# Sequence variants of a minibinder against NadR

The starting design is a 93-residue minibinder in which five strands are followed by a helix. Its target is the transcription repressor NadR from the Terrabacteria group, possibly a single domain of it, and at the outset the binder has no reliably modelled position on that surface.

Target sequence: MTQQTAPQETTYSTEERRREIVRLLKQANAPLTGTTLADHFGVSRQVIVQDIAVLRAAGEEIHASPRGYYMHPPGRTVWRSVVAVRHTPEQTEDELLALVDVGVEVVDVIVEHPIYGELRGNLHIASRADVAQFMQQLRETKAHLLSELTDGLHLHTLEARTNEALVRAREVLREKGYLVE

Starting design: SPPINIEIVDVVQHSDNSSDIVFDLSDGRRIRADVIKDSSGEWELIIYPKGDRPIVLVIKKEINPDEAAHLVLIFMASSSSGKIRRRYRLRRR

Predicted starting complex, target first:
Amino acid sequence: MTQQTAPQETTYSTEERRREIVRLLKQANAPLTGTTLADHFGVSRQVIVQDIAVLRAAGEEIHASPRGYYMHPPGRTVWRSVVAVRHTPEQTEDELLALVDVGVEVVDVIVEHPIYGELRGNLHIASRADVAQFMQQLRETKAHLLSELTDGLHLHTLEARTNEALVRAREVLREKGYLVE
Amino acid sequence: SPPINIEIVDVVQHSDNSSDIVFDLSDGRRIRADVIKDSSGEWELIIYPKGDRPIVLVIKKEINPDEAAHLVLIFMASSSSGKIRRRYRLRRR
């Protein structure tokens, strides 16, 4: 495994850069931002965004999230369930913190739009730090939550290492009055 | 208050399943987005607001530039009634 300790004197062709992007994402333990990749290769962030778009179009399973780009190796069994919730936008942080604190990952938010059908926002929020970053993004960009389209009603896909965590997640949501049954 | 309108300024198509689009909003914001069909066959709209962190929306139907503009208005301007204008040439790369 090659360590990166200083800027490389070698330039990459577009094809070499794209192959190296895939290698870095496969080996990363956390998502890599477009800025991080741009700095690594000495190119603009726009070049990285275009590289990712081309790689995804070619079939690479690269995912985008507020934390950056990632690839997940398959092979770990997780428990998964979908919960329906309703709450105000002001209650969003409380909901997300309660979920990550019981050991679940909030994979997405899903709403039904009258024109577009199912709209799914990828979240992949698994820690209190992830929640803080997501809430900060909403404030900085003035973006609206998907759930605002449906008067607070939305679904989350939850994943956890144990079924017990998913059961506890539903119990916490019920206690807080967010769970829709 | 008057609705925020959106202009599609540039569309660059990278493949049948991938394009990027530049929008100008009538309030002065410039927003870039990607429209990509992923390996599962779902379509993604990846919005890059100022501040460098993407917003990722997955939709189960194909999205053309006008639909992308409509979604950007909804999410970035709280407006579903803004007008969409086009001033671009489709470019393929």

All structures and effects on binding described here are plausible computed estimates, not measurements. Each trial applies one or more swaps to the parent sequence, the best design up to that point. Residues belong to the binder unless identified as the target's.

(1) F75->E puts a carboxylate in place of an aromatic ring on the helix, at a position with no established partners. My guess is that the swap weakens binding, and it is dropped. The variant's placement is also uncertain, so contacts cannot explain the result.

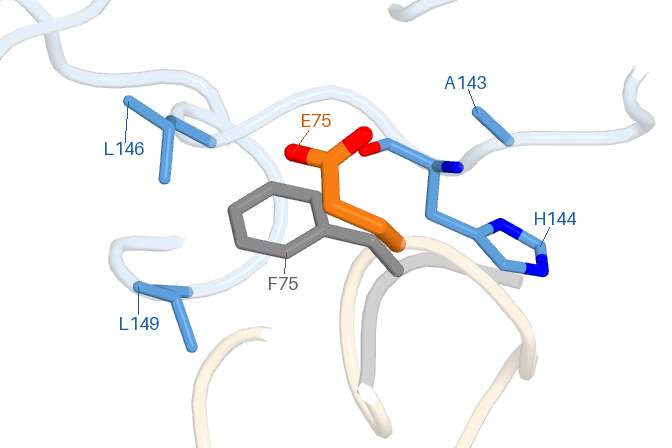
F75->E near target A143, H144, L146 and L149, with the old side chain in gray, the new one in orange and target residues in blue. Throughout, dashed lines are the polar contacts of just the one model drawn; the text goes by what most predictions agree on, which may be fewer bonds.

(2) R53->S/K60->N/F75->W removes two positive charges from loops and enlarges the helix ring, none of which has assignable contacts. The predicted outcome is a loss of affinity. No dependable binding mode emerges, and the effects of the three swaps cannot be separated.

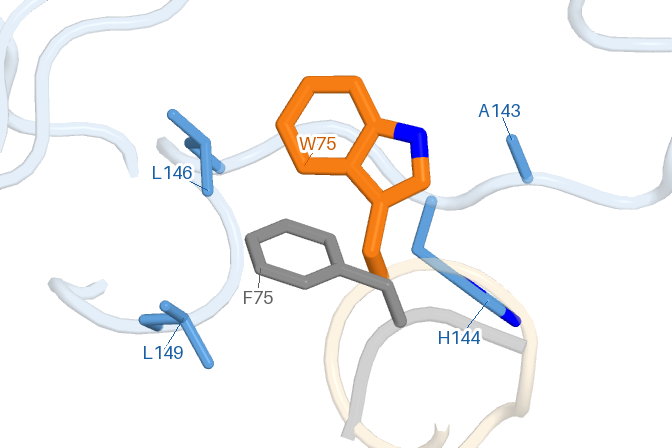
F75->W near target A143, H144, L146 and L149.

(3) L57->K replaces a hydrophobic fifth-strand residue, whose partners are undefined, with a charged one. Applied to this binder, it is predicted to be detrimental. Lysine may be a poor substitute where leucine would pack, although the complex is too uncertain to show this.

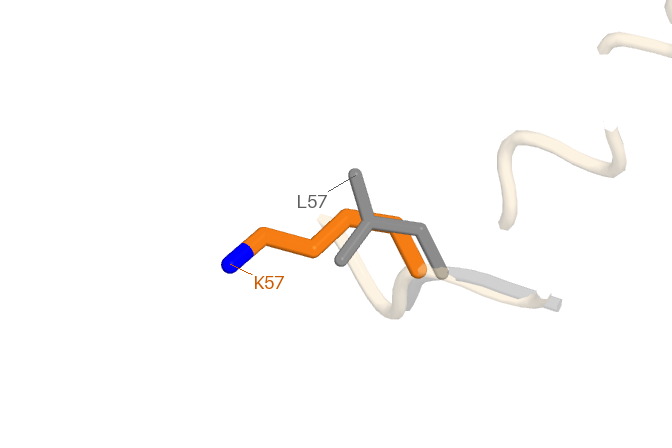
L57->K, with the old binder laid onto the new pose and no target residue near enough to draw.

(4) S39->H brings an imidazole ring to a loop with no known target contact. I expect it to leave binding unchanged. The binder still lacks a settled position, and the parent sequence is retained.

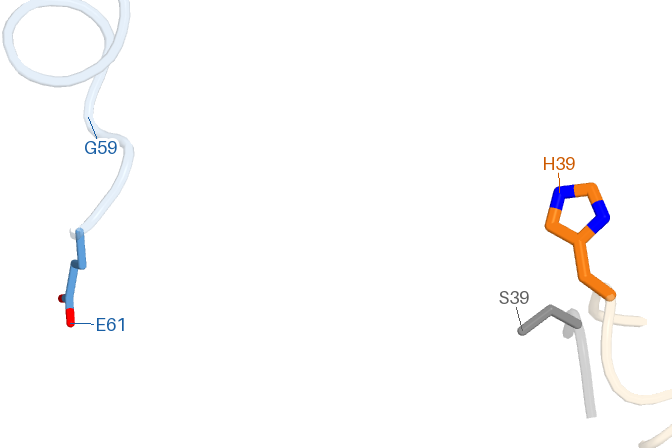
S39->H near target G59 and E61.

(5) I36->E/K37->R/L71->V adds an acid and exchanges a base on the third strand, and shortens a helix side chain. The original residues have no defined partners. For this combination the prediction is lower affinity. Lost hydrophobic surface could contribute, but no reliable contacts confirm it.

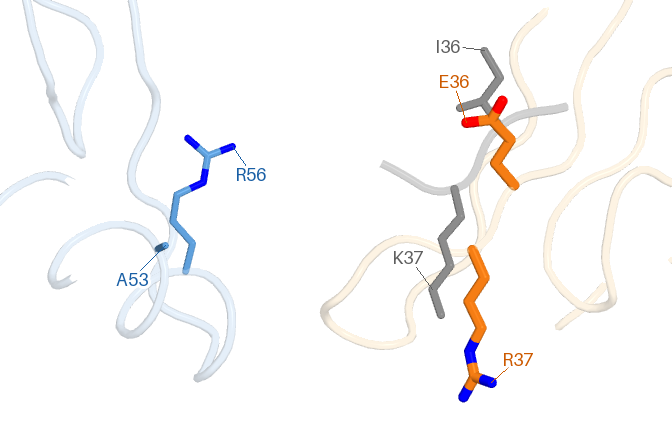
I36->E/K37->R near target A53 and R56.

(6) K61->H exchanges a loop lysine of undetermined contacts for a shorter, mostly uncharged residue. The swap is predicted to be neutral and is not adopted. How the two proteins meet remains unresolved.

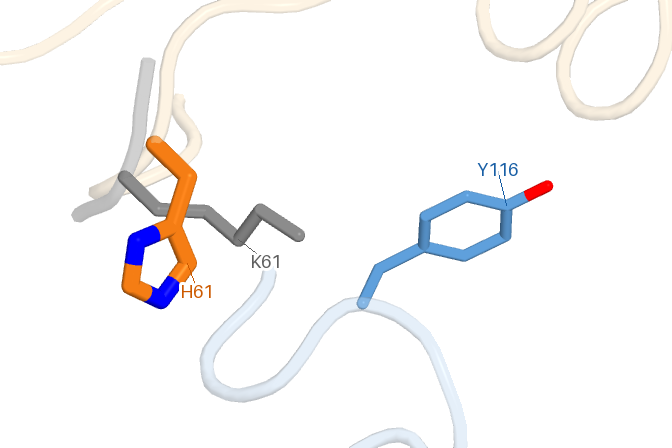
K61->H near target Y116.

(7) L57->F/I59->Y/E67->Q makes two fifth-strand residues aromatic and neutralizes an acid on the helix, again at positions without established partners. My guess is that the set weakens binding. Without a trustworthy complex, the cause stays open.

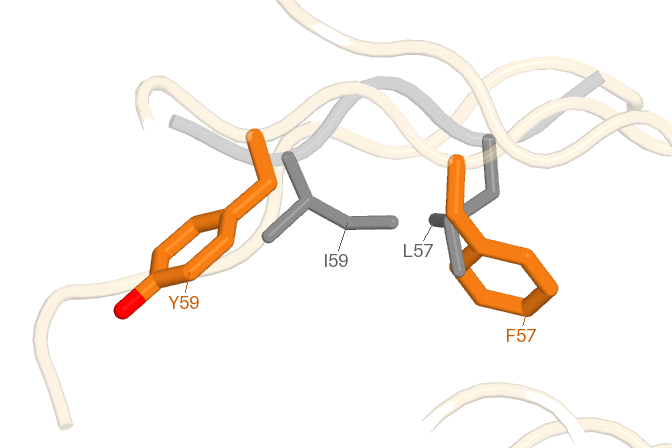
L57->F/I59->Y, with the old binder laid onto the new pose and no target residue near enough to draw.

(8) F75->M replaces the helix phenylalanine, still without assignable contacts, with a flexible, unbranched side chain. The predicted outcome is a large gain of affinity, and the variant becomes the parent sequence. The binder now takes a defined position, with M75 resting against target L146 and forming a backbone-to-backbone hydrogen bond with target H144. A pliable nonpolar residue probably lets the backbones approach in a way that a rigid ring or a charge does not.

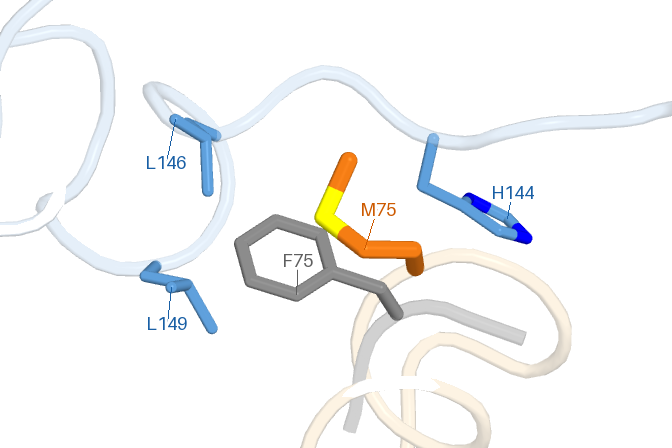
F75->M near target H144, L146 and L149.

(9) E67->T shortens and neutralizes a helix residue that lies against target Y116. It is predicted to be beneficial and is carried forward. T67 keeps that contact, while I36, I46 and L57 gain packing with target R56, A64 and L119, respectively, and S39 leaves target R56. A small uncharged residue may sit more comfortably beside the tyrosine ring, letting the sheet settle.

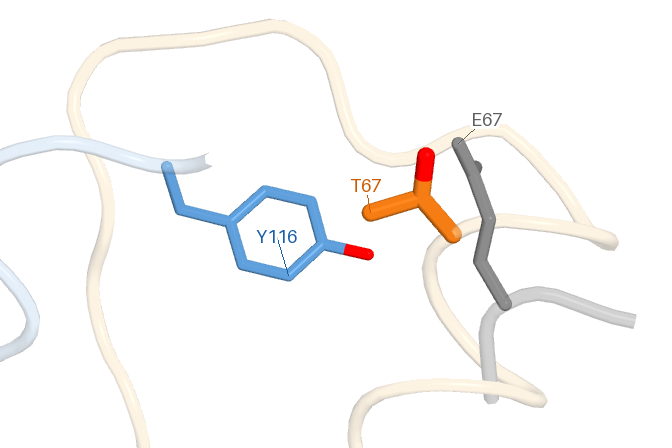
E67->T near target Y116.

(10) D38->N converts an acid to an amide at a third-strand position with no persistent target contact. I expect it to strengthen binding, and it enters the parent sequence. N38 has no persistent contact either, and the model loses both the packing of L57 with target L119 and the salt bridge from K60 to target E118. The contacts do not account for the improvement.

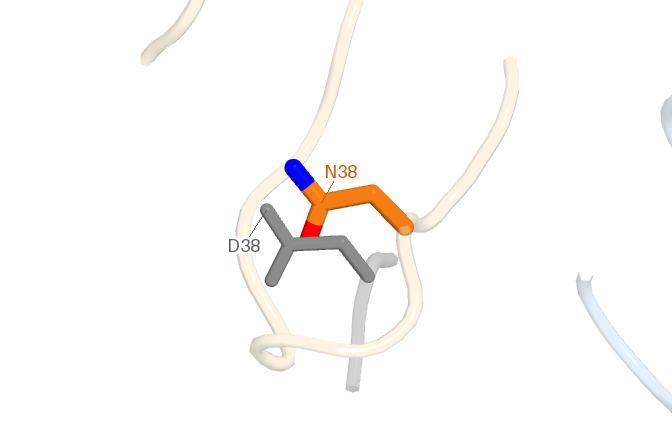
D38->N, with no target residue near enough to draw.

(11) S18->F/I59->K/K61->W alters three interface positions: S18 grazes target A53, I59 lies against target Y116 and L119, and K61 hydrogen-bonds to the backbone of target I115. The predicted outcome is a large loss of affinity. F18 gains packing with target A53, V54 and A57, and K59 keeps target L119 while trading its packing on target Y116 for a hydrogen bond to that residue's backbone. W61 finds no lasting partner. A charge in a hydrophobic patch and the lost K61 bond are plausible causes, but no swap is tested alone.

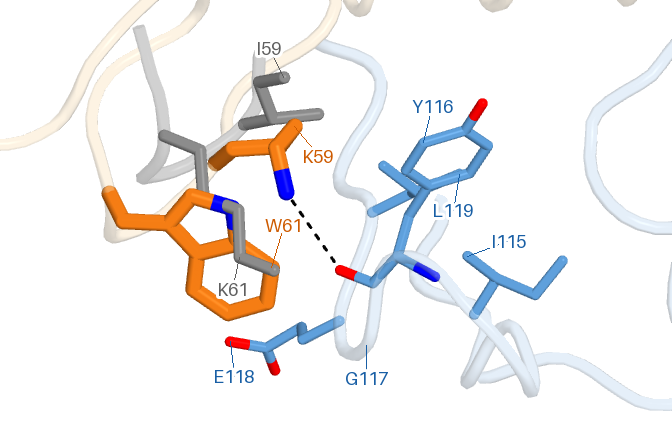
I59->K/K61->W beside target residues I115 through L119.

(12) D34->P places proline in the third strand, where aspartate rests against target V49. Applied to this binder, it is predicted to be strongly detrimental. P34 only brushes target V49 and A53; elsewhere, the P54 backbone loses its hydrogen bond to target Q137, and V56 parts from target S65. Proline lacks an amide hydrogen and probably distorts the sheet.

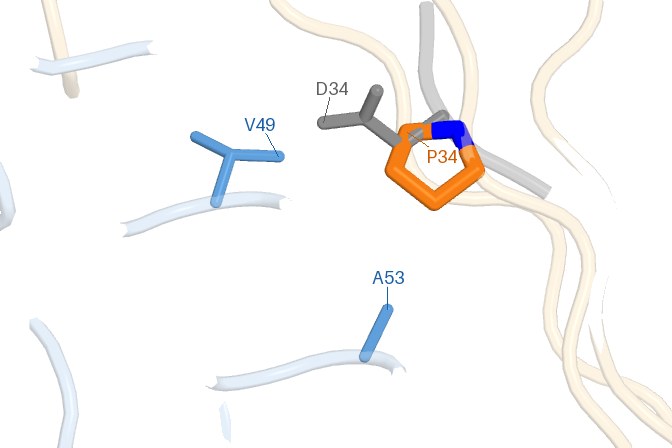
D34->P near target V49 and A53.

(13) M75->L introduces a branched side chain at the position that touches target L146 and bonds to the backbone of target H144. My guess is that binding is unchanged, so methionine stays. L75 keeps the backbone bond but loses the packing, while L57 and K61 gain contact with target L119 and Y116, respectively. Aliphatic character may therefore matter more here than reaching target L146.

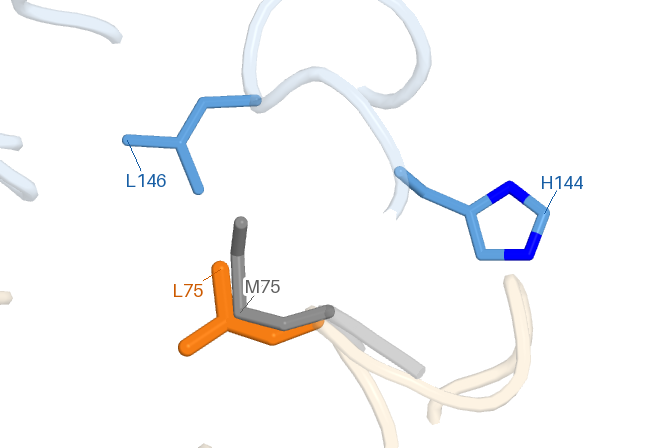
M75->L near target H144 and L146.

(14) E44->D shortens the fourth-strand acid that forms a salt bridge with target R56. The prediction is essentially no change in affinity, and the parent sequence stands. D44 makes the same bridge, presumably because the flexible arginine can accommodate either length.

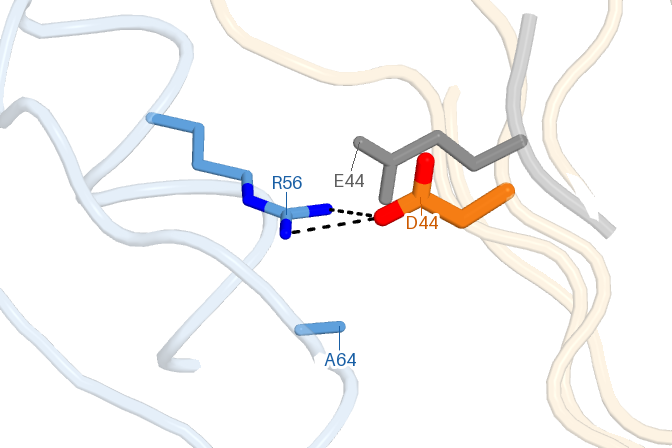
E44->D near target R56 and A64.

(15) H70->K replaces a helix histidine that both packs against and hydrogen-bonds to target Y116. The swap is predicted to be detrimental to binding. K70 makes only glancing contact with the tyrosine, which suggests that a flexible amine cannot reproduce the flat, polar surface of the imidazole.

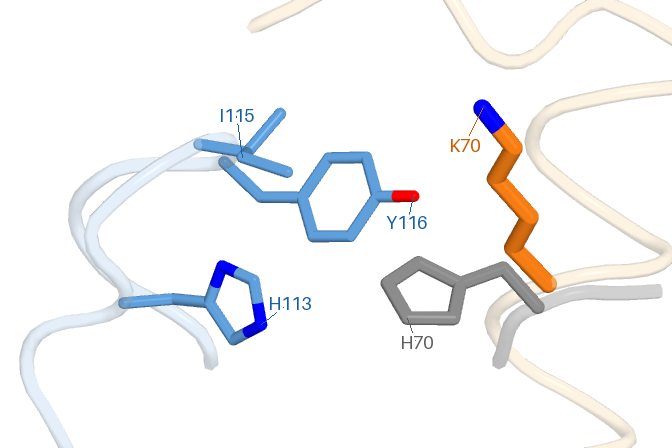
H70->K near target H113, I115 and Y116.

(16) I36->W greatly enlarges a third-strand residue in light contact with target A53 and R56. I expect it to weaken binding severely. W36 holds no stable contact, and a hydrogen bond from the P54 backbone to target Q137 disappears, although the S78 backbone gains one to target H144. The indole is probably too bulky to fit against this target helix.

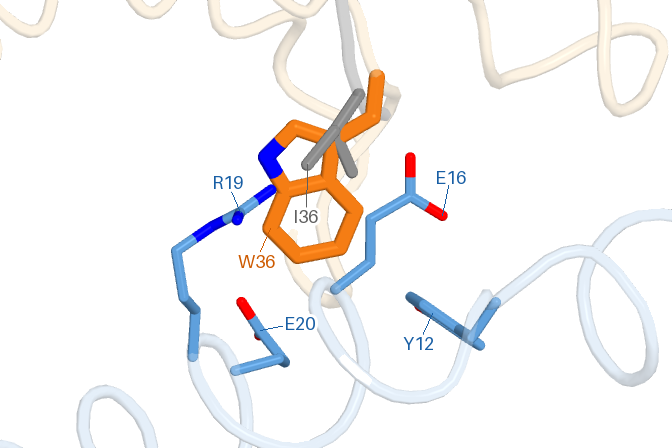
I36->W near target Y12, E16, R19 and E20, with the old binder laid onto the new pose.

(17) S18->A/I46->L/S78->G changes two strand residues and one in a loop. Beforehand, S18 grazes target A53, I46 grazes target R56 and A64, and S78 lies against target H144. The predicted outcome is a gain of affinity, and all three swaps are kept. L46 now packs against target Y69, A18 lightly meets target V49, Q50 and A53, and G78 loosens its contact with target H144. D52 and V56 also gain packing with target T33 and P66, respectively. A closer fit of the sheet is a likely reason, though no single swap can be credited.

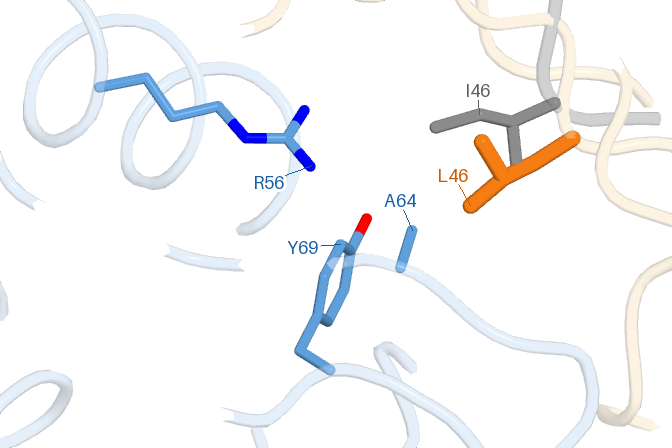
I46->L near target R56, A64 and Y69.

(18) I36->Q/R53->N/V58->I alters residues that rest against target V49 and A53, target Q133, and target R120, respectively. The backbones of R53 and V58 also hydrogen-bond to target Q137 and R120. Together the swaps are predicted to be neutral, and they are not adopted. Q36 keeps target V49 and adds hydrogen bonds to target R56 and Y69. N53 trades its packing for a bond to the backbone of target P66, and I58 behaves like the valine. The new polar contacts may simply offset the lost packing.

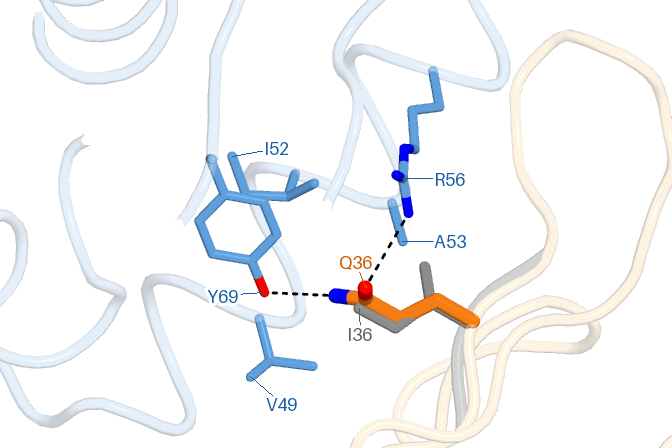
I36->Q near target V49, I52, A53, R56 and Y69.

The best design of the series carries S18->A/D38->N/I46->L/E67->T/F75->M/S78->G. It is predicted to bind far better than the starting design, through a confidently modelled interface.

Final design: SPPINIEIVDVVQHSDNASDIVFDLSDGRRIRADVIKNSSGEWELLIYPKGDRPIVLVIKKEINPDTAAHLVLIMMAGSSSGKIRRRYRLRRR

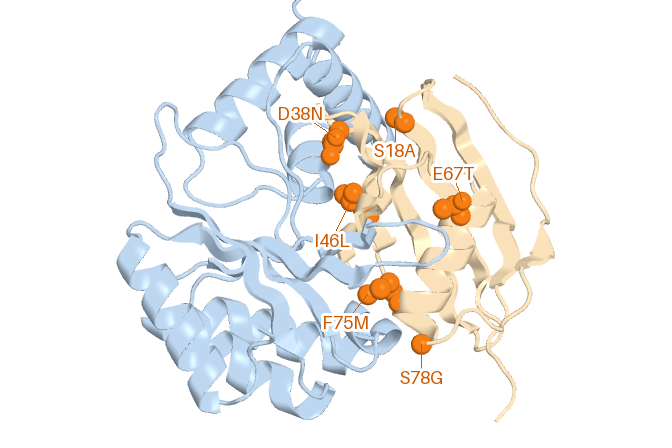
The whole final complex, with the target in pale blue, the binder in pale orange and the side chains that differ from the start as orange spheres.

The predictions favor a binder that engages NadR with both helix and sheet. On the helix, position 75 is best given methionine or leucine, with its backbone bonded to target H144. Target Y116 is surrounded by I59, T67, H70 and L71, with threonine preferred to glutamate at 67 and histidine to lysine at 70. In the sheet, the backbones of V56 and V58 pair with target N122 and R120, while D34, E42 and an acid of either length at 44 form salt bridges with target R45, R120 and R56, respectively. Moderately sized residues at 36 and 46 cover target V49, A53 and Y69, and asparagine is preferred to aspartate at 38 for reasons that remain unclear.

The predictions argue against an aromatic or acidic residue at 75, proline at 34 and tryptophan at 36. Less conclusively, they also disfavor lysine at the hydrophobic positions 57 and 59.